# A minibinder against a KaiB domain-containing protein from Hyphomicrobiales

Target sequence: MMALSNNAEERGCDRHILELYVAGDNLSSRRAIDNLDEIVSRLASRPDDVVVVDVRRDPKAAFSRQIFATPSLVSIRAGRRILIVGDLSDRDAVVERLSL

Starting binder sequence: NEILLKYIERLERALKNLLSKEDKEELKKIKKKLEESGDSGTDEIYLEFVEFVSYLAEKYKNDKDFAPFLQSQ

Modelled complex:
Amino acid sequence: MMALSNNAEERGCDRHILELYVAGDNLSSRRAIDNLDEIVSRLASRPDDVVVVDVRRDPKAAFSRQIFATPSLVSIRAGRRILIVGDLSDRDAVVERLSL
Amino acid sequence: NEILLKYIERLERALKNLLSKEDKEELKKIKKKLEESGDSGTDEIYLEFVEFVSYLAEKYKNDKDFAPFLQSQ
């Protein structure tokens, strides 16, 4: 009984979600998206979800995540939230932060 | 609007000696709009604020006080 509960919690608790918040389709947004693609390819474990959210199209979703600057990357894993503000240009630093 | 106003107050306290006079004035204008708005206008003011903070983030990206503030939120 506990083994089944542990398996469900392990799967749910170890889930890794990446959300990239951008404001419109501009050069800054495209740079962030390109950098994120590279960063994801360099992670030891593939994230379960990687999504791009346009704050102008869905301000309520962005507000619920307390996004106050764009572009911004939110990483949610095992109940921990990591916020990385900027276009993710220092890809090595981002990979390191997401690996901790 | 209370979450947004609290964030603005933290921004003002953390960075009062860093922000230029023009940046402080713009922040005060946005804060005033939030205080005067009802719930129905908040999405537009929120987007205006996001655009402004994004501008600040780029302008002060190398500042030792501002960058940690943004990343800690």
């Amino acid at each position: 009984m506990m083994a089944l509960s542990n398996n469900a919690e392990e799967r749910g608790c170890d889930r890794h979600i990446l959300e990239l918040y951008v404001a419109g389709d501009n050069l800054s947004s495209r740079r962030a998206i390109d950098n994120l693609d590279e960063i994801v390819s360099r992670l030891a474990s593939r994230p379960d979800d990687v999504v791009v959210v346009d704050v102008r199209r869905d301000p309520k979703a962005a507000f619920s995540r307390q996004i106050f600057a764009t572009p911004s990357l939110v990483s949610i894993r095992a109940g921990r939230r990591i916020l990385i503000v900027g276009d993710l240009s220092d890809r090595d630093a981002v990979v390191e932060r997401l690996s901790l | 609007n209370e979450i947004l106003l609290k964030y603005i107050e933290r921004l003002e306290r953390a960075l009062k000696n860093l922000l230029s006079k023009e940046d402080k004035e713009e922040l005060k204008k946005i804060k005033k709009k939030l205080e005067e708005s009802g719930d129905s206008g908040t999405d537009e003011i929120y987007l205006e604020f996001v655009e402004f903070v994004s501008y600040l983030a780029e302008k002060y990206k190398n500042d030792k006080d501002f960058a940690p503030f943004l990343q800690s939120q």

All structures and outcomes here are computed predictions, not experimental measurements.

## Helix 3 and its neighbors

Variant 1 changes the starting binder, the initial template, with Y to L at position 7 and S to P at position 54. Binder Y7 rests on target F68, and binder S54 hydrogen-bonds to target T70, including its backbone. The predicted effect on binding is strongly unfavorable. No reliable pose emerges, perhaps because proline removes the hydroxyl and strains helix 3.

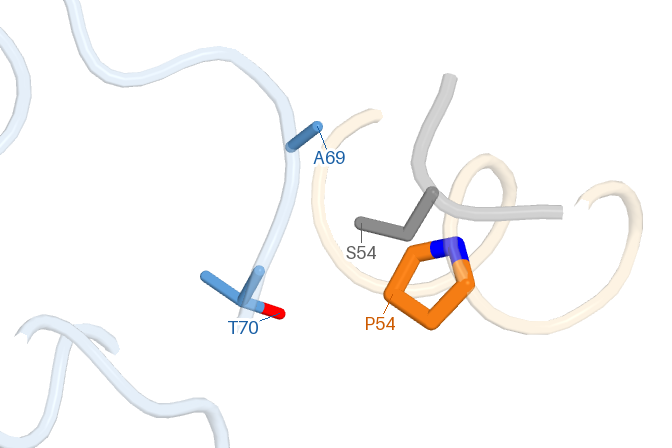
S to P at position 54, with the old side chain gray, the new one orange, and target A69 and T70 blue. Here and below, any dashes link polar atoms that lie close in one sampled model; the text counts only contacts that most of the models share.

Variant 2 makes I to Y at position 3, Y to Q at 46, L to W at 47 and Q to S at 71. Binder I3 touches target F63, and binder L47 touches target V55, R56 and P59. Binder Y46 sits among target P59, A62, F63 and F68, hydrogen-bonding to the backbone of target F63 and I67. Binder Q71 contacts target V85 and bonds to its backbone. Modeling suggests a large loss of affinity. Without a dependable pose, the cause is unclear, though losing binder Y46 is a plausible contributor.

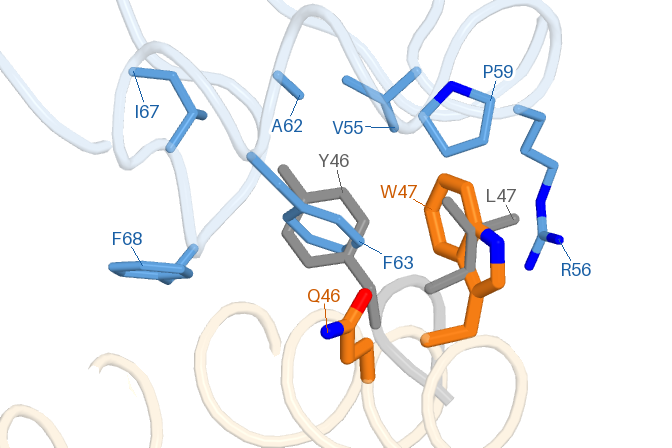
Y to Q at position 46 and L to W at 47, near target V55, P59, F63 and F68.

Variant 3 makes V to T at position 50, which touches target F68 and A69, and S to F at 54, the partner of target T70. In short, the prediction is much worse. The binder finds no settled placement, possibly because a nonpolar contact turns polar while a hydrogen-bonding hydroxyl disappears.

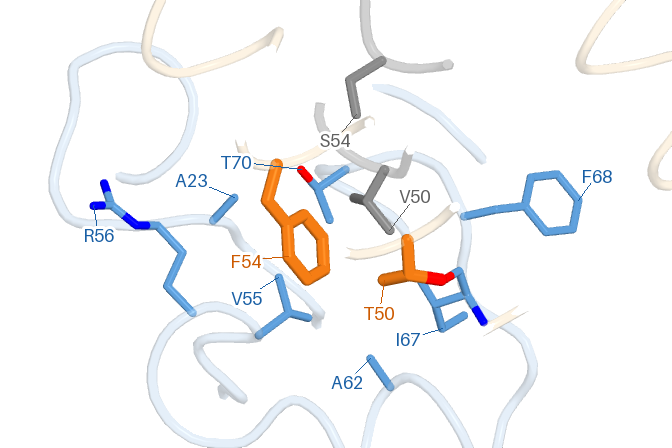
V to T at position 50 and S to F at 54, near target F68 and T70.

Variant 4 makes L to F at position 4, D to S at 43, L to Y at 47 and F to V at 49. Binder L4 and F49 touch target F68, binder L47 lies by target V55, and binder D43 touches target P59 and forms a salt bridge with target K60. Swapped into the template, these substitutions impair predicted binding. Binder F4 adds target F63, but binder S43 and V49 only graze their partners, and binder Y47 keeps just target R56. Binder Y46 and S54 also lose contacts, suggesting a looser central interface.

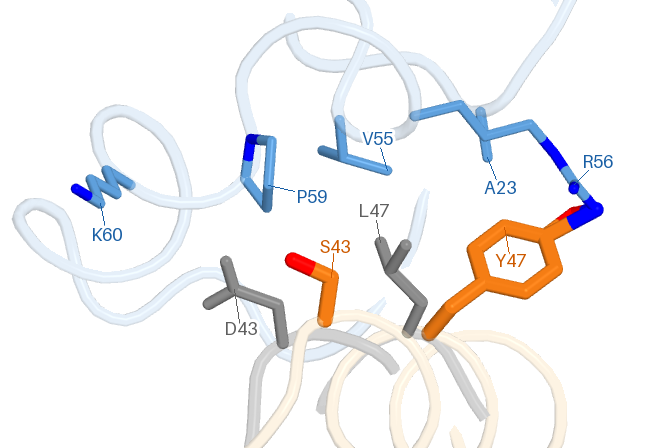
L to Y at position 47 and D to S at 43, near target R56, P59 and K60.

## Helices 3 and 4, from the target's loops to its strand

Variant 5 makes V to A at position 50, against target F68 and A69, and Q to Y at 71, against target V85. The computed call on binding is strongly unfavorable. No clear pose forms, and both reduced packing and loss of the glutamine's hydrogen bond could contribute.

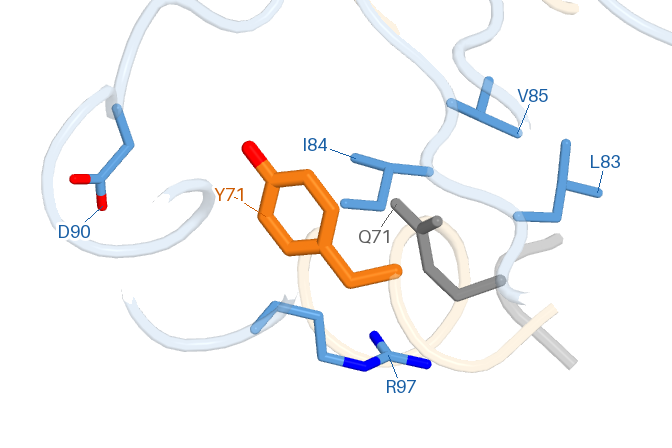
Q to Y at position 71, near target L83, I84, V85 and R97.

Variant 6 makes L to A at position 70 and Q to S at 71, both of which contact target V85. Modeling suggests that the binder loses affinity. Binder A70 and S72 form backbone hydrogen bonds with target V85 and L83, respectively, while binder S71 only brushes target L83 and R97. Backbone pairing apparently does not replace the longer side chains.

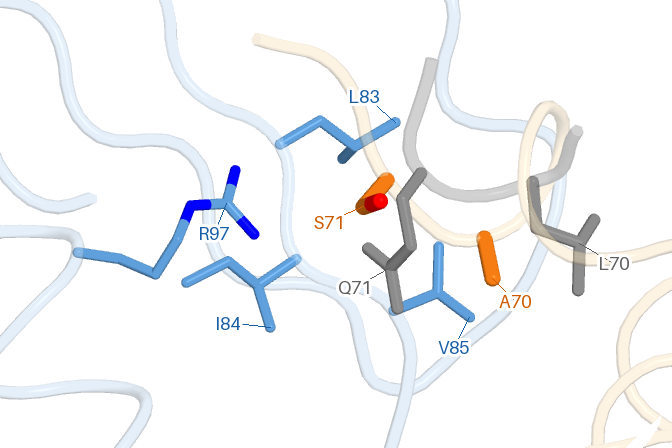
L to A at position 70 and Q to S at 71, beside target L83, V85 and R97.

Variant 7 makes Y to M at position 46 and S to M at 54, replacing the hydrogen-bond partners of target F63, I67 and T70. Summed up, the prediction is far worse. The pose becomes uncertain, plausibly because methionine supplies neither hydroxyl.

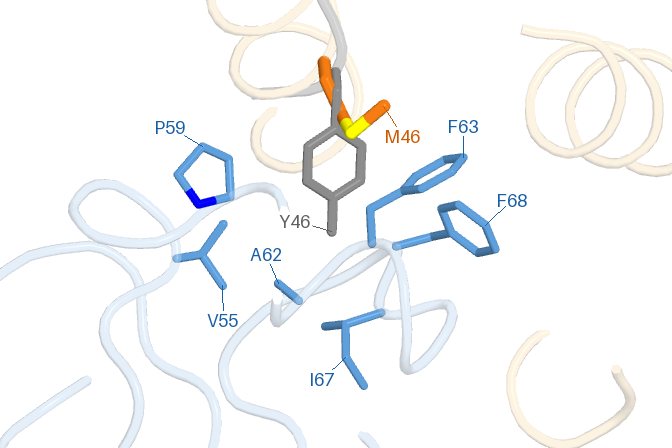
Y to M at position 46, laid onto the template's pose near target F63, I67 and F68.

Variant 8 makes D to W at position 43, the salt-bridge partner of target K60, and L to F at 70, on target V85. In the template, the pair weakens modeled binding. Binder W43 covers target P59, K60 and F63 without the salt bridge. Binder F70 keeps target V85, but binder Q71 loses its hold there, perhaps displaced by the neighboring ring.

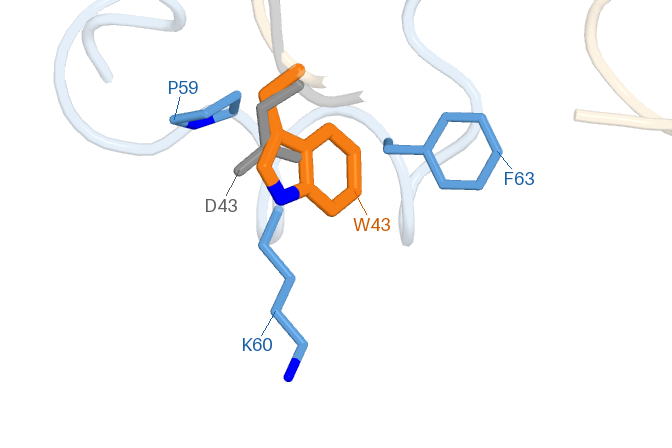
D to W at position 43, beside target P59, K60 and F63.

Variant 9 makes L to I at position 47, V to Y at 50, S to D at 54 and Q to L at 73. The old residues' target partners include V55, F68, T70 and R81, respectively. The predicted effect is unfavorable. The pose shifts: binder Y50 bonds to the backbone of target F63 and I67, and binder D54 to target N26 and S28. Binder I47 loses target V55, binder L73 only grazes target F68, and the salt bridge to target K60 breaks. The new contacts seem not to repay those lost.

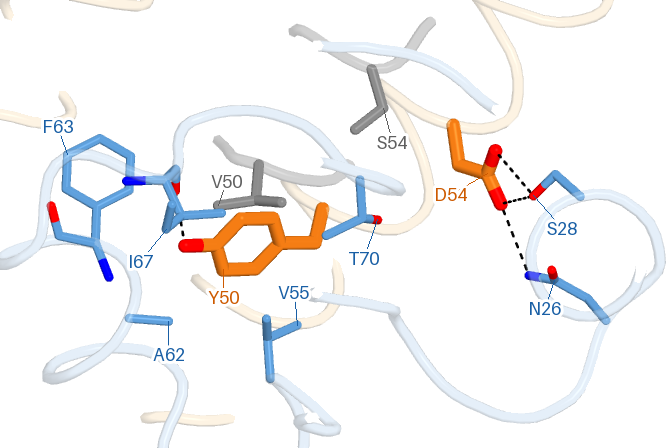
V to Y at position 50 and S to D at 54, with target N26, S28, F63 and I67.

Variant 10 makes D to Q at position 43, V to W at 50, V to Y at 53 and Q to H at 71. Both valines touch target F68, the aspartate pairs with target K60, and the glutamine bonds to target V85. Modeling suggests a steep drop in affinity. No convincing pose remains, possibly because the large rings crowd target F68.

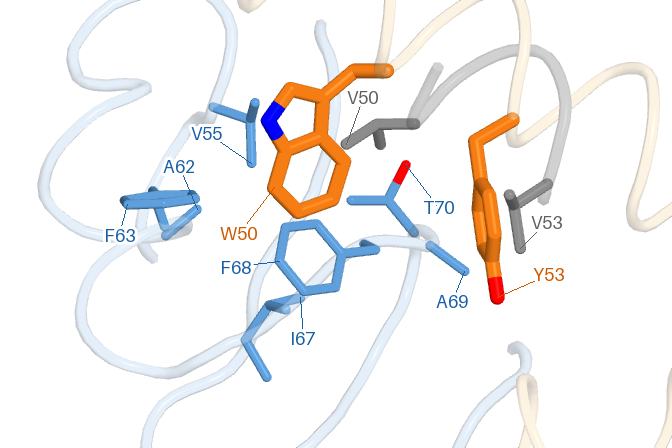
V to W at position 50 and V to Y at 53, around target F68, A69 and T70.

Variant 11 makes L to F at position 47, on target V55, R56 and P59, and V to A at 50, on target F68 and A69. Put briefly, the prediction is much worse. The binder's placement is unresolved; added bulk at one site may not compensate for trimming the other.

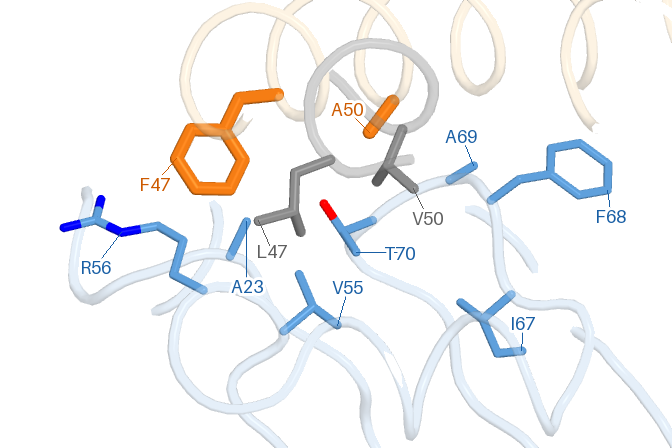
L to F at position 47 and V to A at 50, near target V55, R56 and F68.

Variant 12 makes L to Y at position 47, on target V55, R56 and P59, and Q to M at 71, on target V85. Swapped into the template, they severely impair predicted binding. Binder Y47 keeps those partners, but binder M71 only skims target L83 and R97, and binder D43 loses its salt bridge. Lost polar contacts may matter, though they do not clearly explain so large a drop.

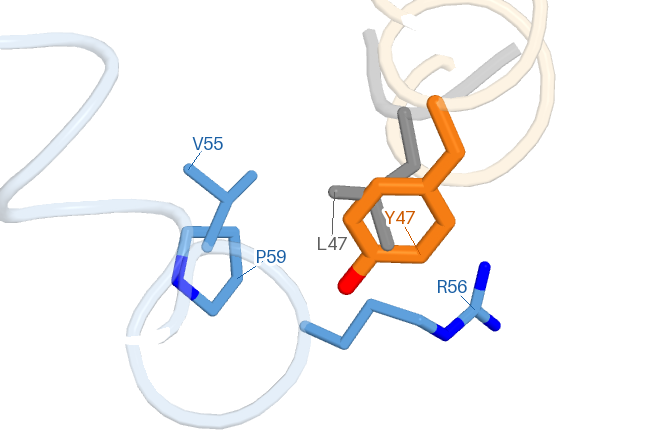
L to Y at position 47, against target V55, R56 and P59.

## The strand contact and the interface rim

Variant 13 makes Y to F at position 7, on target F68, and Q to H at 71, on target V85. The computed call is neutral, and the template stays. Binder F7 keeps its contact, while binder H71 touches target I84 and V85 and bonds to the backbone of target L83 and V85. Histidine seems able to stand in for glutamine.

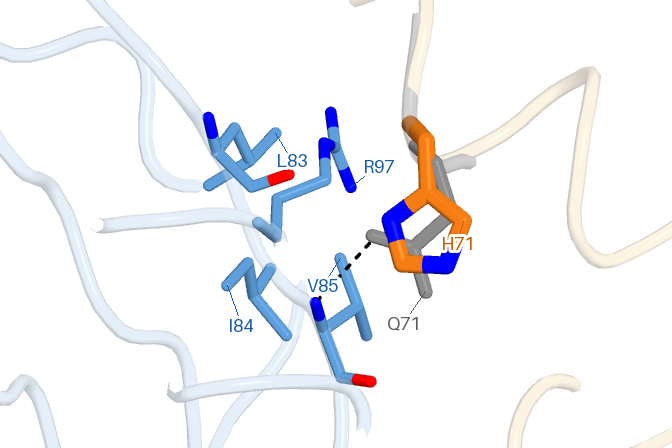
Q to H at position 71, beside target L83, I84 and V85.

Variant 14 makes V to A at position 53, on target F68, and Q to E at 71, on target V85. Modeling suggests that the binder gains affinity, and this becomes the template. Binder E71 lies along target L83, I84 and V85, keeps the backbone hydrogen bond and adds a salt bridge to target R97. Binder A53 makes little contact, so the charge pair is the likelier cause, though neither substitution is tested alone.

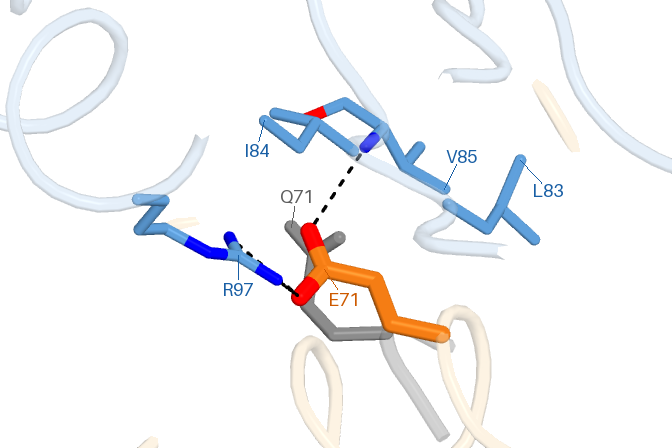
Q to E at position 71, with target L83, I84, V85 and R97.

Variant 15 makes E to T at position 26, which has no lasting target contact, and Q to N at 73, which now only brushes target Q66, R81 and L83. In a word, the prediction is neutral. The contacts are essentially unchanged, and neither substitution is kept.

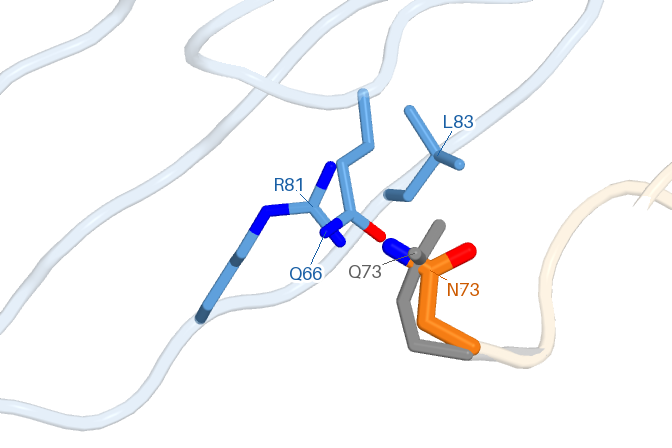
Q to N at position 73, near target Q66, R81 and L83.

Variant 16 makes N to S at position 1, D to L at 43, P to D at 68 and Q to N at 73. Of the old residues, only binder D43 engages firmly, at target P59 and K60. Swapped into the template, the set boosts predicted binding and is carried forward. Binder L43 gives up the salt bridge and extends its packing to target F63. Binder N73 touches target F68 and hydrogen-bonds with target Q66 and R81, while binder S1 and D68 make no steady contact. Leucine may suit this largely nonpolar patch; the asparagine brought no gain in variant 15, so any benefit seems to depend on context.

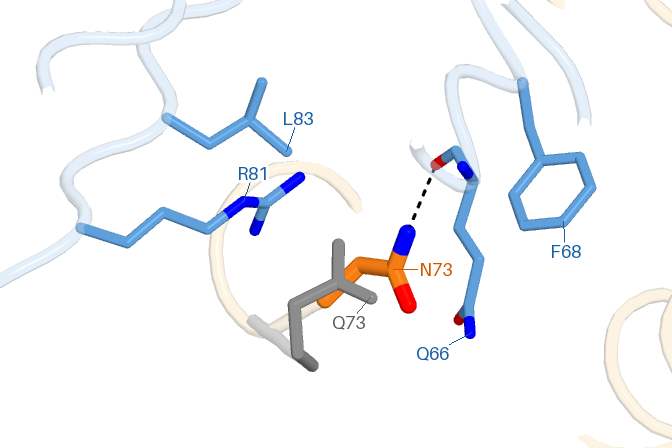
Q to N at position 73, with target Q66, F68, R81 and L83.

Variant 17 makes L to A at position 15 and A to M at 67, neither in steady contact with the target. The predicted effect is favorable, and both join the template. Binder A15 still makes no lasting contact, but binder M67 reaches target V85, probably extending the nonpolar cover over the strand.

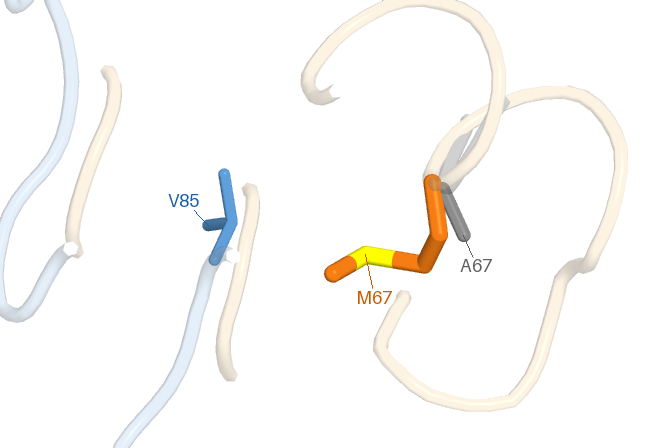
A to M at position 67, beside target V85.

Variant 18 makes A to K at position 53, which grazes target F68 and A69, and E to K at 71, which holds the target's strand and R97. Modeling suggests a large loss of affinity. Binder K53 touches target F68, but binder K71 scarcely reaches target V85, and binder M67 and L70 lose it. Repulsion from target R97 may push helix 4 away.

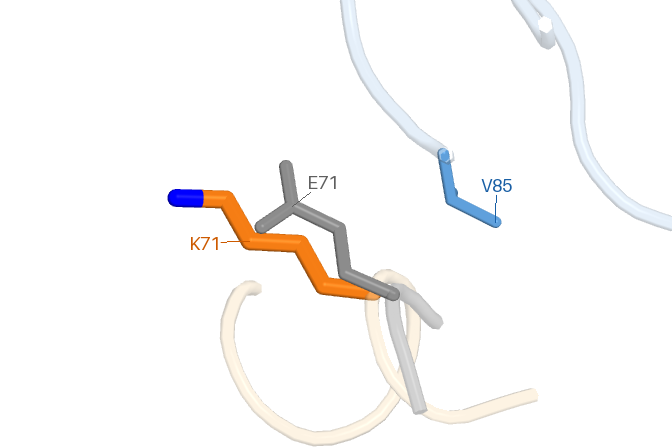
E to K at position 71 near target V85, with the old binder laid onto the new pose.

Variant 19 makes Y to F at position 7, on target F68, and S to T at 54, bonded to target T70. In a word, the prediction is neutral, and the template stays. Binder F7 keeps the ring contact and binder T54 the hydrogen bonds, suggesting that a hydroxyl is useful at 54 but dispensable at 7.

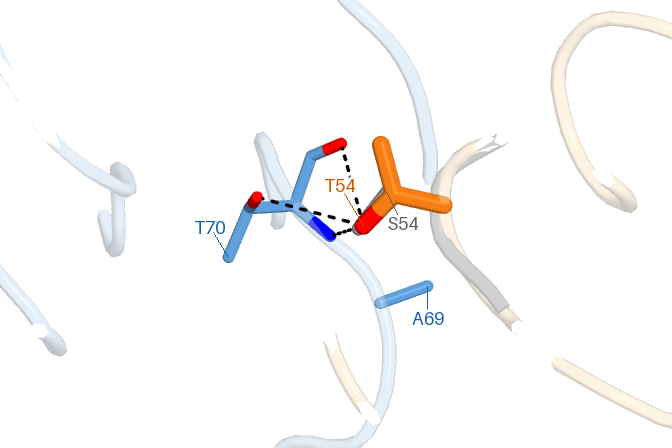
S to T at position 54, beside target A69 and T70.

## The whole interface

The best design is variant 17, which also carries the substitutions of variants 14 and 16. It is predicted to bind far better than the start, with a confidently modeled interface.

Final binder sequence: SEILLKYIERLERAAKNLLSKEDKEELKKIKKKLEESGDSGTLEIYLEFVEFASYLAEKYKNDKDFMDFLESN

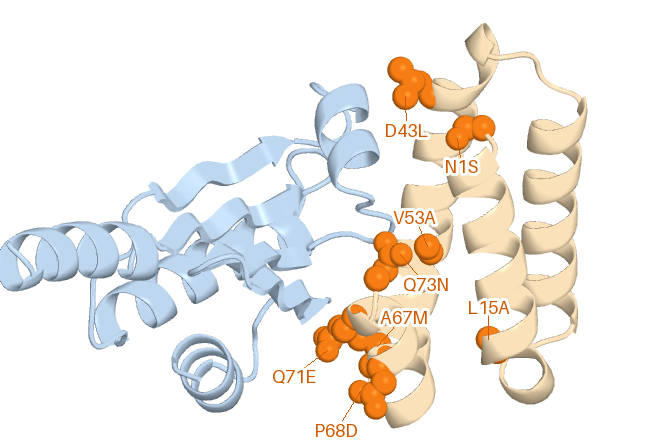
The final complex, with the target pale blue, the binder pale orange and side chains that differ from the start as orange spheres.

The predictions favor a nonpolar surface around target P59, F63 and F68, supplied by binder L4, an aromatic ring at 7, and binder L43, Y46, L47, F49 and V50. Binder Y46 also bonds to the target's backbone, and position 54 suits a small hydroxyl-bearing residue, serine or threonine, facing target T70. Along the strand, they favor nonpolar residues at binder positions 67 and 70 over target V85, and glutamate at 71 opposite target R97. Binder N73 can add hydrogen bonds at the rim.

They disfavor replacing binder Y46 or V50, placing aromatic rings at 47, removing the hydroxyl at 54, and putting serine, methionine, tyrosine or lysine at 71. Every variant combines substitutions, so these preferences for individual positions remain inferences.